# Nanobody substitutions against peroxisome biogenesis protein 22

The target is peroxisome biogenesis protein 22 from Triticum.

Target sequence: MWEELFQVTCRLLGVILEETTPEELQNHVTVKPSVLEVLLEIAKICDVYLMEHVLDDESEEKVLSALSEAGLFTSGGLVREKVLFCSTEIGRTSFVRQLEPDWHIDSSPEIVHQLSVRLKRAVAW

Starting nanobody, numbered sequentially: QVQLVESGGGLVQPGGSLRLSCAASGIISRIYVMGWYRQAPGKQRELVARSFIGGTTKYADSVKGRFTISRDNDKSTVYLQMNSLKPEDTAVYYCNILYTTEKYGDLYDSWGQGTQVTVSS

This is the structural model for those sequences.
């Protein structure tokens, strides 16, 4: 019970969010409806961290607001502090390498391939 | 430049307790991970405990139930409470952090200089 949970890290752009570029996040953030229920169910039984490259503070705020409005923080499985932001794609891969999750979900096939050498599982979406 | 100040090591008898502290200072925007590693003579450095932002903790199997990691985010300090110490716990204990110097800057990791823990009569 108090053993370490199965840990999942997941990119936001193109996986959780409709948007695929950091520039789009400066203007609007849309949570994919098809993903919301799945993510909430996963967060009940896994330790989930979300992560993304953003260009400014306003993008971070927009992302957090959109996730909050979609209800991701209300069921107790996912907290705001487990949504990590960085200024570069290298920062995102550094999070994954340091967290050493059991699974990583990313939209970049190159990054998934690179990480699969070191992780138990990396899955391209 | 980040500076890690470790304290709390020393000599203790088997079954005793020690509490290690590591305070981080310098140009730090966010700290994502704080952790403890150890290295005994002739052995590779190994993870002891790790505390992630958001509250996730991880422990080596050999210390589960005996050691407890905690952090004080306001003081940028991580602690390791070590109970029921065994001679096998004798090692140099290192503090490690994963952090940024800017809100969304590159991630860096830094290591303390280590503190000796010796469990012997």
């Amino acid at each position: 019970m108090w053993e370490e949970l199965f840990q999942v890290t997941c990119r936001l752009l193109g996986v959780i969010l409709e948007e695929t570029t950091p520039e789009e996040l400066q203007n609007h953030v849309t949570v994919k409806p098809s993903v919301l229920e799945v993510l909430l169910e996963i967060a009940k039984i896994c330790d989930v961290y979300l992560m993304e490259h953003v260009l400014d503070d306003e993008s971070e705020e927009k992302v957090l607001s959109a996730l909050s409005e979609a209800g991701l923080f209300t069921s107790g499985g996912l907290v705001r502090e487990k949504v990590l932001f960085c200024s570069t794609e290298i920062g995102r891969t550094s999070f994954v390498r340091q967290l050493e999750p059991d699974w990583h979900i990313d939209s970049s096939p190159e990054i998934v391939h690179q990480l699969s050498v070191r992780l138990k599982r990396a899955v391209a979406w | 430049q980040v500076q890690l100040v470790e304290s709390g090591g020393g000599l203790v008898q088997p079954g005793g307790s020690l509490r290690l502290s590591c305070a981080a200072s310098g140009i730090i925007s966010r700290i994502y991970v704080m952790g403890w590693y150890r290295q005994a003579p002739g052995k590779q450095r190994e993870l002891v405990a790790r505390s992630f932002i958001g509250g996730t903790t991880k422990y080596a199997d050999s210390v589960k139930g005996r050691f407890t990691i905690s952090r004080d985010n306001d003081k940028s300090t991580v602690y390791l409470q070590m109970n029921s110490l065994k001679p096998e716990d004798t090692a140099v204990y290192y503090c490690n952090i994963l952090y940024t110097t800017e809100k969304y800057g590159d991630l860096y990791d830094s290591w303390g200089q280590g503190t000796q823990v010796t469990v012997s009569s």

All structures and binding changes here are computed predictions, with none measured experimentally.

## Round 1: p.Lys58Arg + p.Tyr108Glu

Predicted affinity is higher with p.Lys58Arg + p.Tyr108Glu, and this variant replaces the starting design as the running best. In CDR2, Lys58 lies against target Glu4 and hydrogen-bonds to target Gln7 and the Leu99 backbone. Arg58 forms salt bridges with target Glu4 and Asp102, an acidic pair that plausibly suits its broad, charged tip. CDR3 position 108 makes no stable contact before or after, though neither substitution can be credited alone.

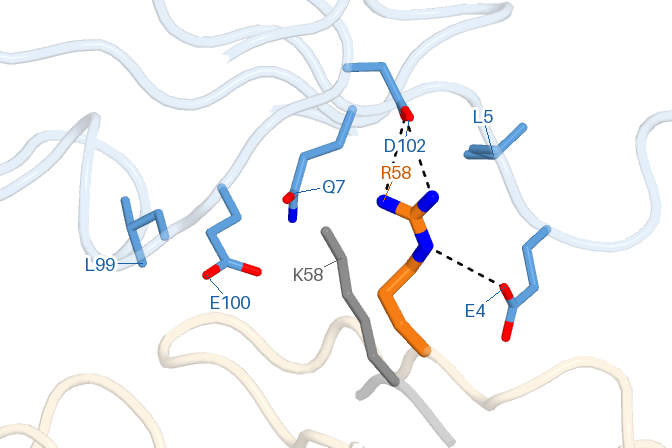
The p.Lys58Arg site, with the old side chain gray, the new one orange and target residues, including Glu4 and Asp102, blue. Only one of the repeated predictions is pictured each time, with dashes for its possible hydrogen bonds; the discussion ignores those that don't recur across predictions.

## Round 2: p.Tyr32His

The p.Tyr32His variant is predicted to bind much worse than the running best. Tyr32 in CDR1 rests on target Leu84 and Phe95, whereas histidine keeps only Leu84. The smaller, more polar ring probably covers this hydrophobic patch poorly. Tyr32 stays.

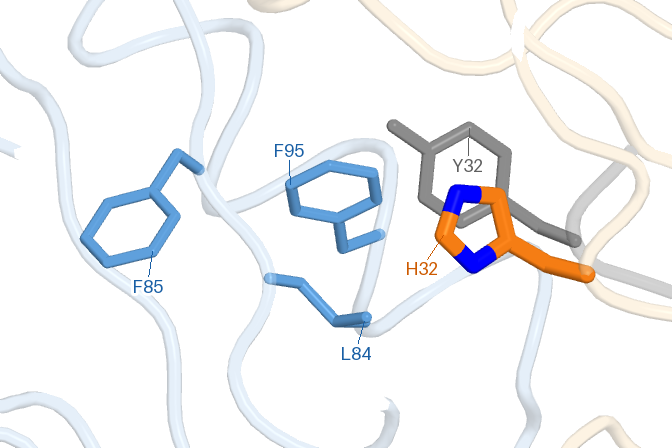
The p.Tyr32His site beside target Leu84, Phe85 and Phe95.

## Round 3: p.Tyr32Met + p.Arg50Asn

With p.Tyr32Met + p.Arg50Asn, predicted affinity is far lower, and both are discarded. Previously, Tyr32 covers target Leu84 and Phe95, while CDR2 Arg50 hydrogen-bonds to the backbone of target Gln98 and Leu99. The variant cannot be placed reliably, so its contacts are unknown. Losing either the aromatic ring or arginine's reach could matter.

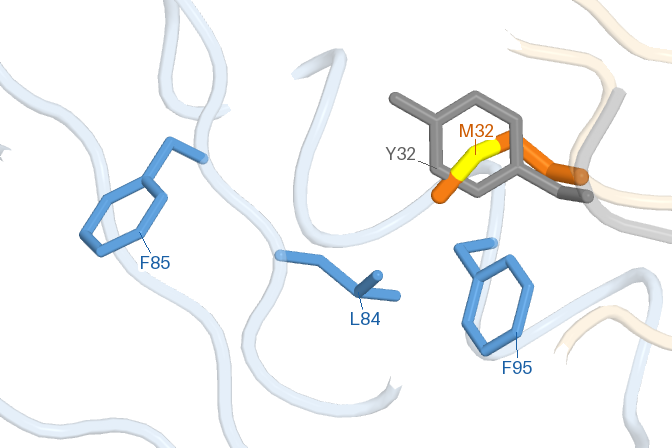
The p.Tyr32Met site with target Leu84, Phe85 and Phe95.

## Round 4: p.Leu98Gly + p.Lys103Arg

The CDR3 pair p.Leu98Gly + p.Lys103Arg is predicted to bind worse and is dropped. Glycine removes the side chain that binder Leu98 lays against target Gln98. Arg103 preserves lysine's salt bridges to target Asp57 and Glu60, so lost packing or added flexibility at Gly98 seems the likelier cause, although it is not isolated.

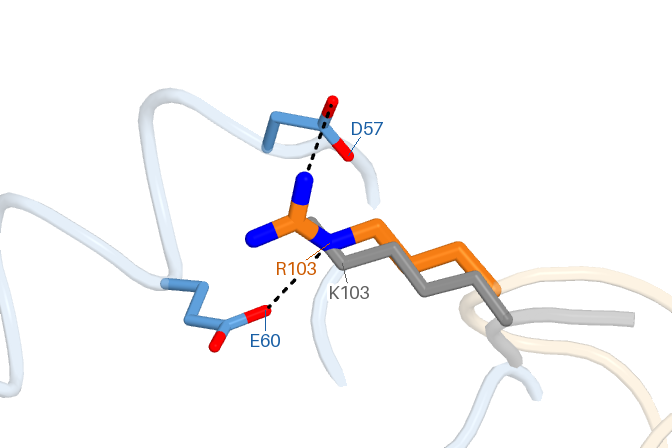
The p.Lys103Arg site with target Asp57 and Glu60.

## Round 5: p.Gly54Leu + p.Arg58Asp

Predicted affinity is much lower for p.Gly54Leu + p.Arg58Asp, so the running best stands. No reliable binding arrangement emerges for this CDR2 variant. Aspartate may repel target Glu4 and Asp102, the former partners of Arg58. Leucine may also crowd a site where Gly54 only grazes target Glu81 and Lys82.

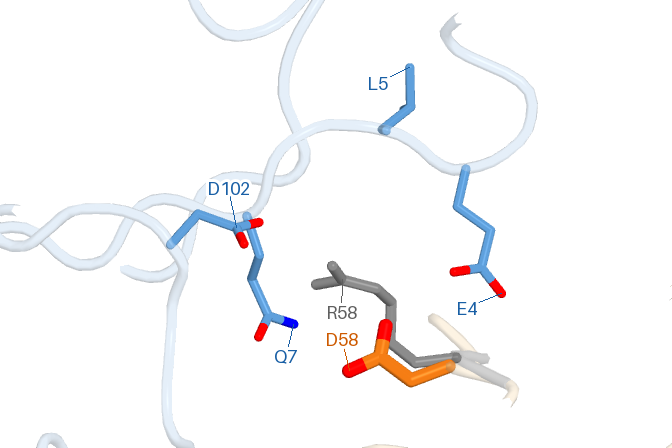
The p.Arg58Asp site, overlaid on the earlier pose, with target Glu4, Gln7 and Asp102.

## Round 6: p.Leu107Pro

With p.Leu107Pro, the nanobody is predicted to bind better and becomes the running best. Leu107 in CDR3 contacts target Phe95 and Gln98, while proline sits on Gly91, Ser94 and Phe95 of the same helix. Binder Asp106 gains a hydrogen bond to the target Ser87 backbone, although binder Lys103 loses its salt bridges. Proline's rigid ring may hold the loop in a shape that fits the helix.

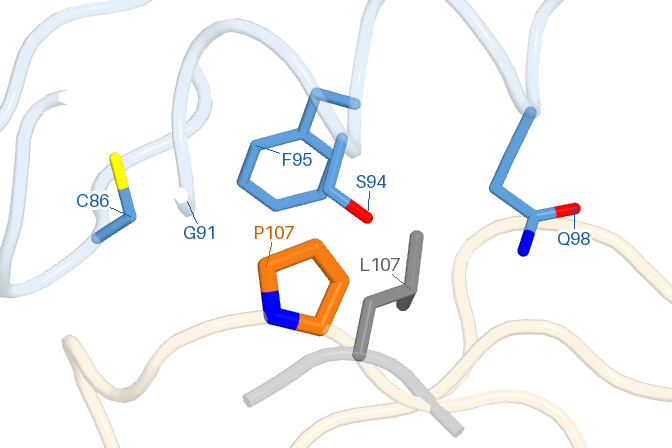
The p.Leu107Pro site with target Gly91, Ser94, Phe95 and Gln98.

## Round 7: p.Arg30His + p.Val33Tyr

The CDR1 pair p.Arg30His + p.Val33Tyr leaves predicted affinity about the same and is not retained. Neither residue at position 30 engages the target steadily, and Tyr33, like valine, only brushes target Leu99, with a further glancing contact to Gln98. Both positions appear peripheral.

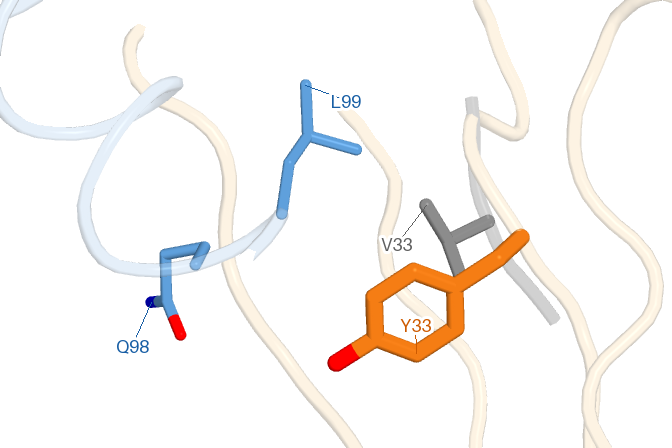
The p.Val33Tyr site near target Gln98 and Leu99.

## Round 8: p.Tyr104Leu + p.Asp106Tyr

Predicted affinity is higher after p.Tyr104Leu + p.Asp106Tyr, and both CDR3 substitutions carry forward. Leu104 keeps tyrosine's contacts with target Val54, Asp56 and Phe85 and its backbone hydrogen bond with Ser87. It leaves target Asp57 and settles against Cys86 and Ser87.

Binder Asp106 hydrogen-bonds to target Ser87 and Thr88, whereas Tyr106 lies along helix residues Ile90, Gly91 and Ser94 and hydrogen-bonds to Ser94. Target Gly91, lacking a side chain, plausibly leaves room for the ring. The separate contributions remain unresolved.

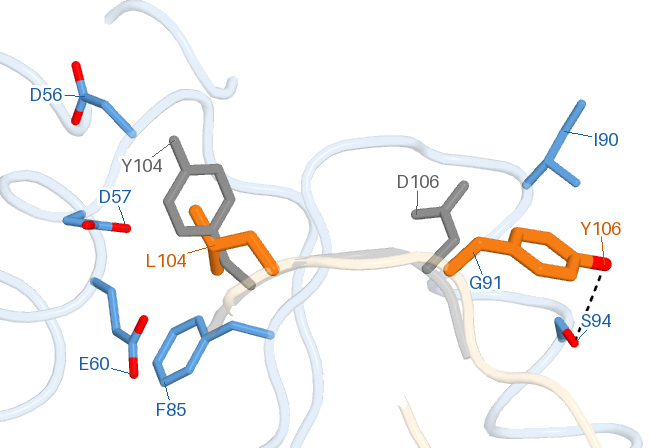
The p.Tyr104Leu + p.Asp106Tyr sites with target Asp56, Phe85, Ile90, Gly91 and Ser94.

## Round 9: p.Arg58Lys

The reversion p.Arg58Lys is predicted to bind about equally well, and Arg58 stays. Lysine now reproduces arginine's salt bridges to target Glu4 and Asp102 and its hydrogen bond to Gln7. In this background, either long, positive side chain seems sufficient.

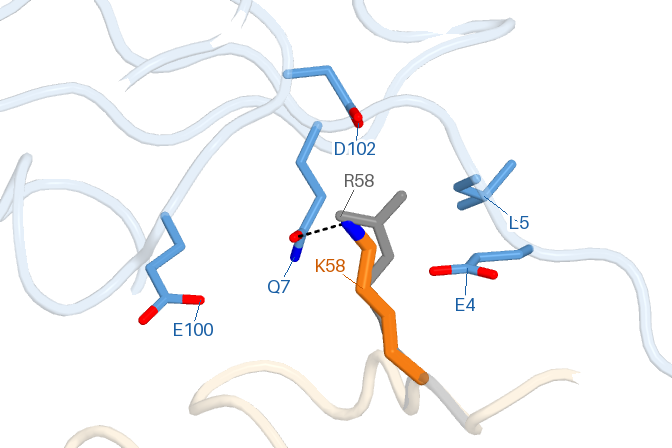
The p.Arg58Lys site with target Glu4, Gln7 and Asp102.

## Round 10: p.Ile53His + p.Thr57Ala

Predicted affinity is far lower with p.Ile53His + p.Thr57Ala, and neither CDR2 substitution is kept. His53 retains isoleucine's contact with target Glu81, and its backbone hydrogen-bonds to target Tyr49. Thr57 skims target Glu4, while Ala57 meets target Trp2. These local contacts do not explain the drop, though elsewhere binder Lys103 and Tyr106 lose their polar links to target Glu60 and Ser94, respectively.

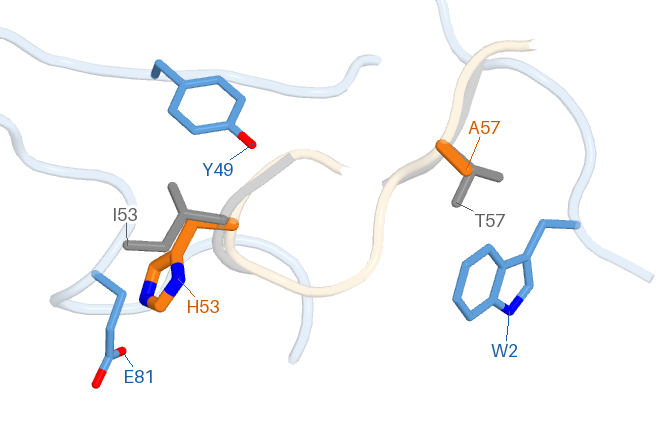
The p.Ile53His + p.Thr57Ala sites with target Trp2, Tyr49 and Glu81.

## Round 11: p.Tyr32Phe + p.Leu104Ile

The p.Tyr32Phe + p.Leu104Ile variant is predicted to bind worse and is set aside. Phe32 still covers target Leu84 and Phe95. Ile104 occupies much of leucine's site but loses the backbone hydrogen bonding to target Ser87. Isoleucine branches close to the main chain and may disturb that pairing, though the missing Tyr32 hydroxyl could also contribute.

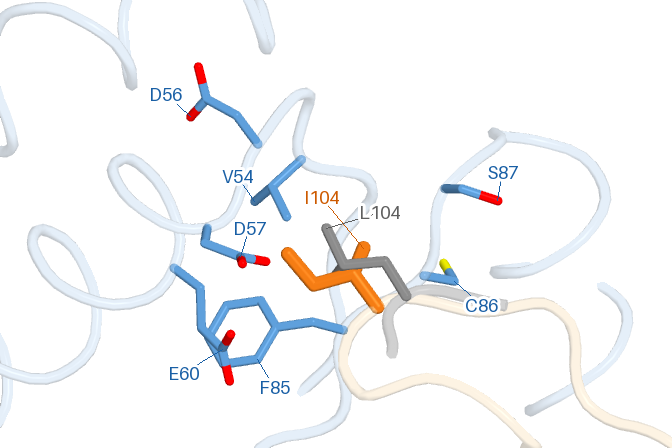
The p.Leu104Ile site with target Val54, Phe85, Cys86 and Ser87.

## Round 12: p.Pro107Gln

With p.Pro107Gln, predicted affinity is much lower, so proline remains. Glutamine gives up the packing against target Gly91, Ser94 and Phe95 and finds no lasting partner. A flexible, polar side chain apparently replaces neither proline's compact surface nor its restraint on the loop.

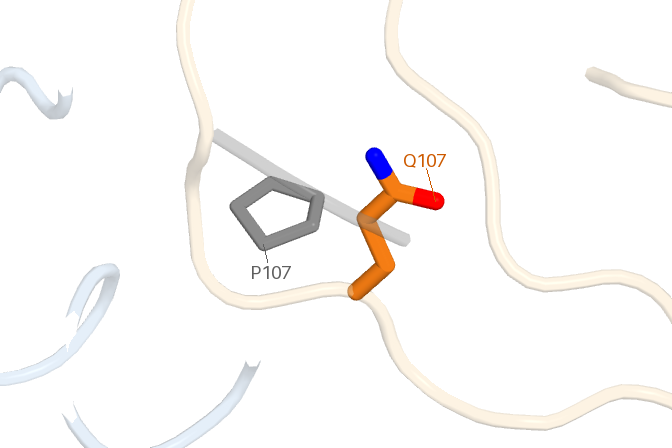
The p.Pro107Gln site, with the old binder overlaid on the new pose and no target residue near enough to draw.

## Round 13: p.Arg50Met

The p.Arg50Met variant is predicted to bind far worse and is discarded. Arg50 donates hydrogen bonds to the backbone of target Gln98 and Leu99, whereas methionine makes no persistent contact. Methionine is long but has no side-chain donor, which suggests that this site needs arginine's polar tip.

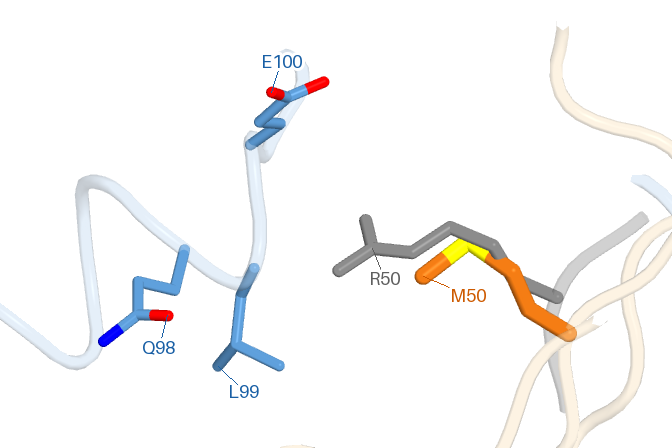
The p.Arg50Met site with target Gln98, Leu99 and Glu100.

## Round 14: p.Tyr106Gln + p.Asp109Asn

Predicted affinity is essentially unchanged by p.Tyr106Gln + p.Asp109Asn, and the running best stands. Gln106 keeps the contact with target Gly91 but loses Ile90 and Ser94. Further along CDR3, Asn109 hydrogen-bonds to target Gln98, which aspartate hardly reaches. The effects may cancel, or the Tyr106 ring may be dispensable.

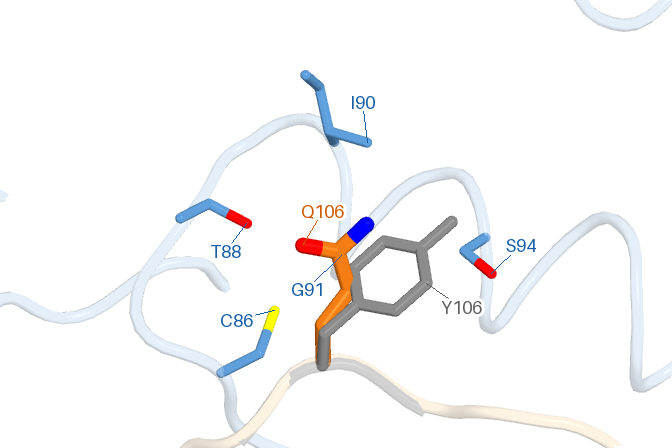
The p.Tyr106Gln site with target Ile90, Gly91 and Ser94.

## Round 15: p.Phe52Ile + p.Leu104Gly

For p.Phe52Ile + p.Leu104Gly, predicted affinity is lower, and neither carries forward. In CDR2, Ile52 retains phenylalanine's contacts with target Tyr49 and Leu99 but loses Gln7. Gly104 preserves the backbone bonding to target Ser87 while surrendering all of leucine's packing, including that on target Val54 and Phe85. Reduced surface coverage at either site could account for the decline.

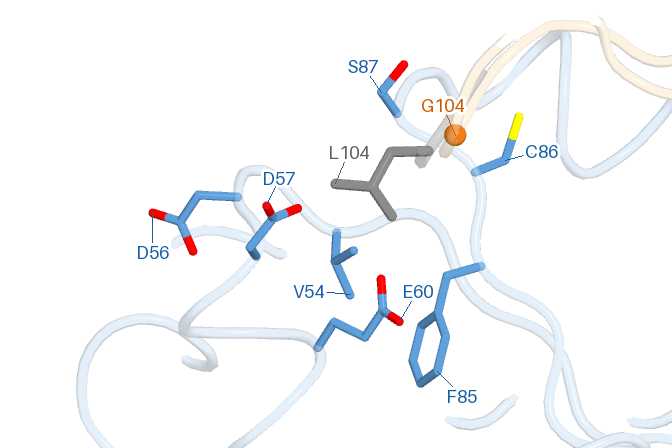
The p.Leu104Gly site with target Val54, Phe85 and Ser87.

## Round 16: p.Leu104Tyr + p.Pro107Leu

The double reversion p.Leu104Tyr + p.Pro107Leu is predicted to bind much worse and is not adopted. Tyr104 adds hydrogen bonds to target Asp57 and Glu60, but Leu107 trades target Gly91 and Ser94 for Gln98. Binder Tyr106 also loses its hydrogen bond to target Ser94. A poorer fit against the helix would agree with rounds 6 and 12, although Tyr104 may share responsibility.

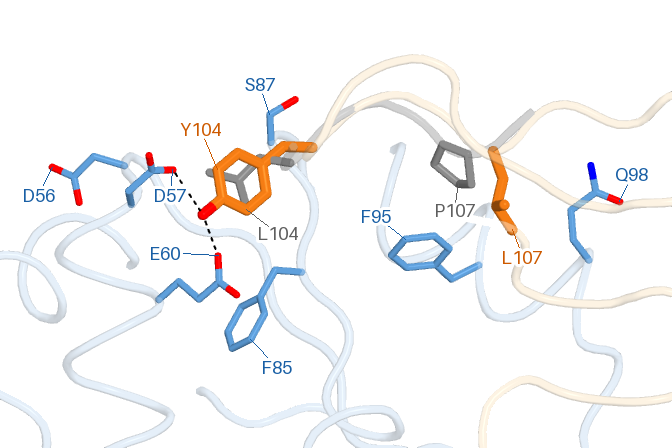
The p.Leu104Tyr + p.Pro107Leu sites with target Asp57, Glu60, Phe95 and Gln98.

## What the predictions favor

The best design overall comes from round 8 and is predicted to bind far better than the start. It carries p.Lys58Arg + p.Tyr104Leu + p.Asp106Tyr + p.Leu107Pro + p.Tyr108Glu.

Final sequence: QVQLVESGGGLVQPGGSLRLSCAASGIISRIYVMGWYRQAPGKQRELVARSFIGGTTRYADSVKGRFTISRDNDKSTVYLQMNSLKPEDTAVYYCNILYTTEKLGYPEDSWGQGTQVTVSS

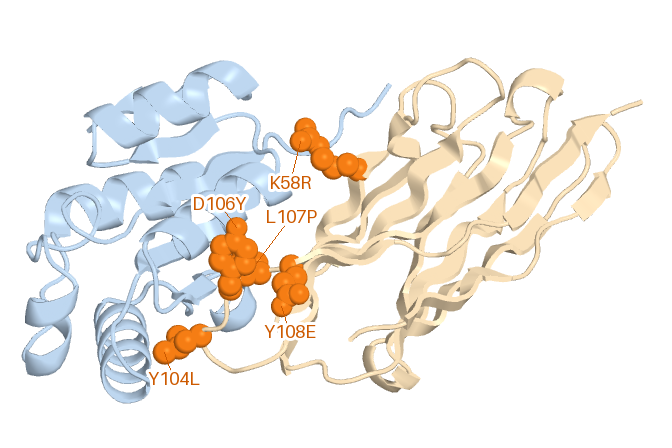
The final complex, with the target pale blue, the binder pale orange and substituted side chains as orange spheres.

In CDR1 and CDR2, the predictions favor Tyr32 over target Leu84 and Phe95, Arg50 donating hydrogen bonds to the target Gln98 and Leu99 backbone, and arginine or lysine at 58 facing target Glu4 and Asp102. In CDR3, they favor a compact, rigid Pro107 against the target helix.

Paired substitutions give less direct support for hydrophobic binder residues Phe52, Ile53 and Leu98, and for Leu104, which combines side-chain packing with backbone bonding to target Ser87. Binder positions 30, 33, 106 and 109 appear more tolerant.

The clearest choices to avoid in the binder are histidine at 32, methionine at 50 and glutamine at 107. With less certainty, the predictions also disfavor a negative charge at 58, glycine at 98 or 104, and isoleucine at 104.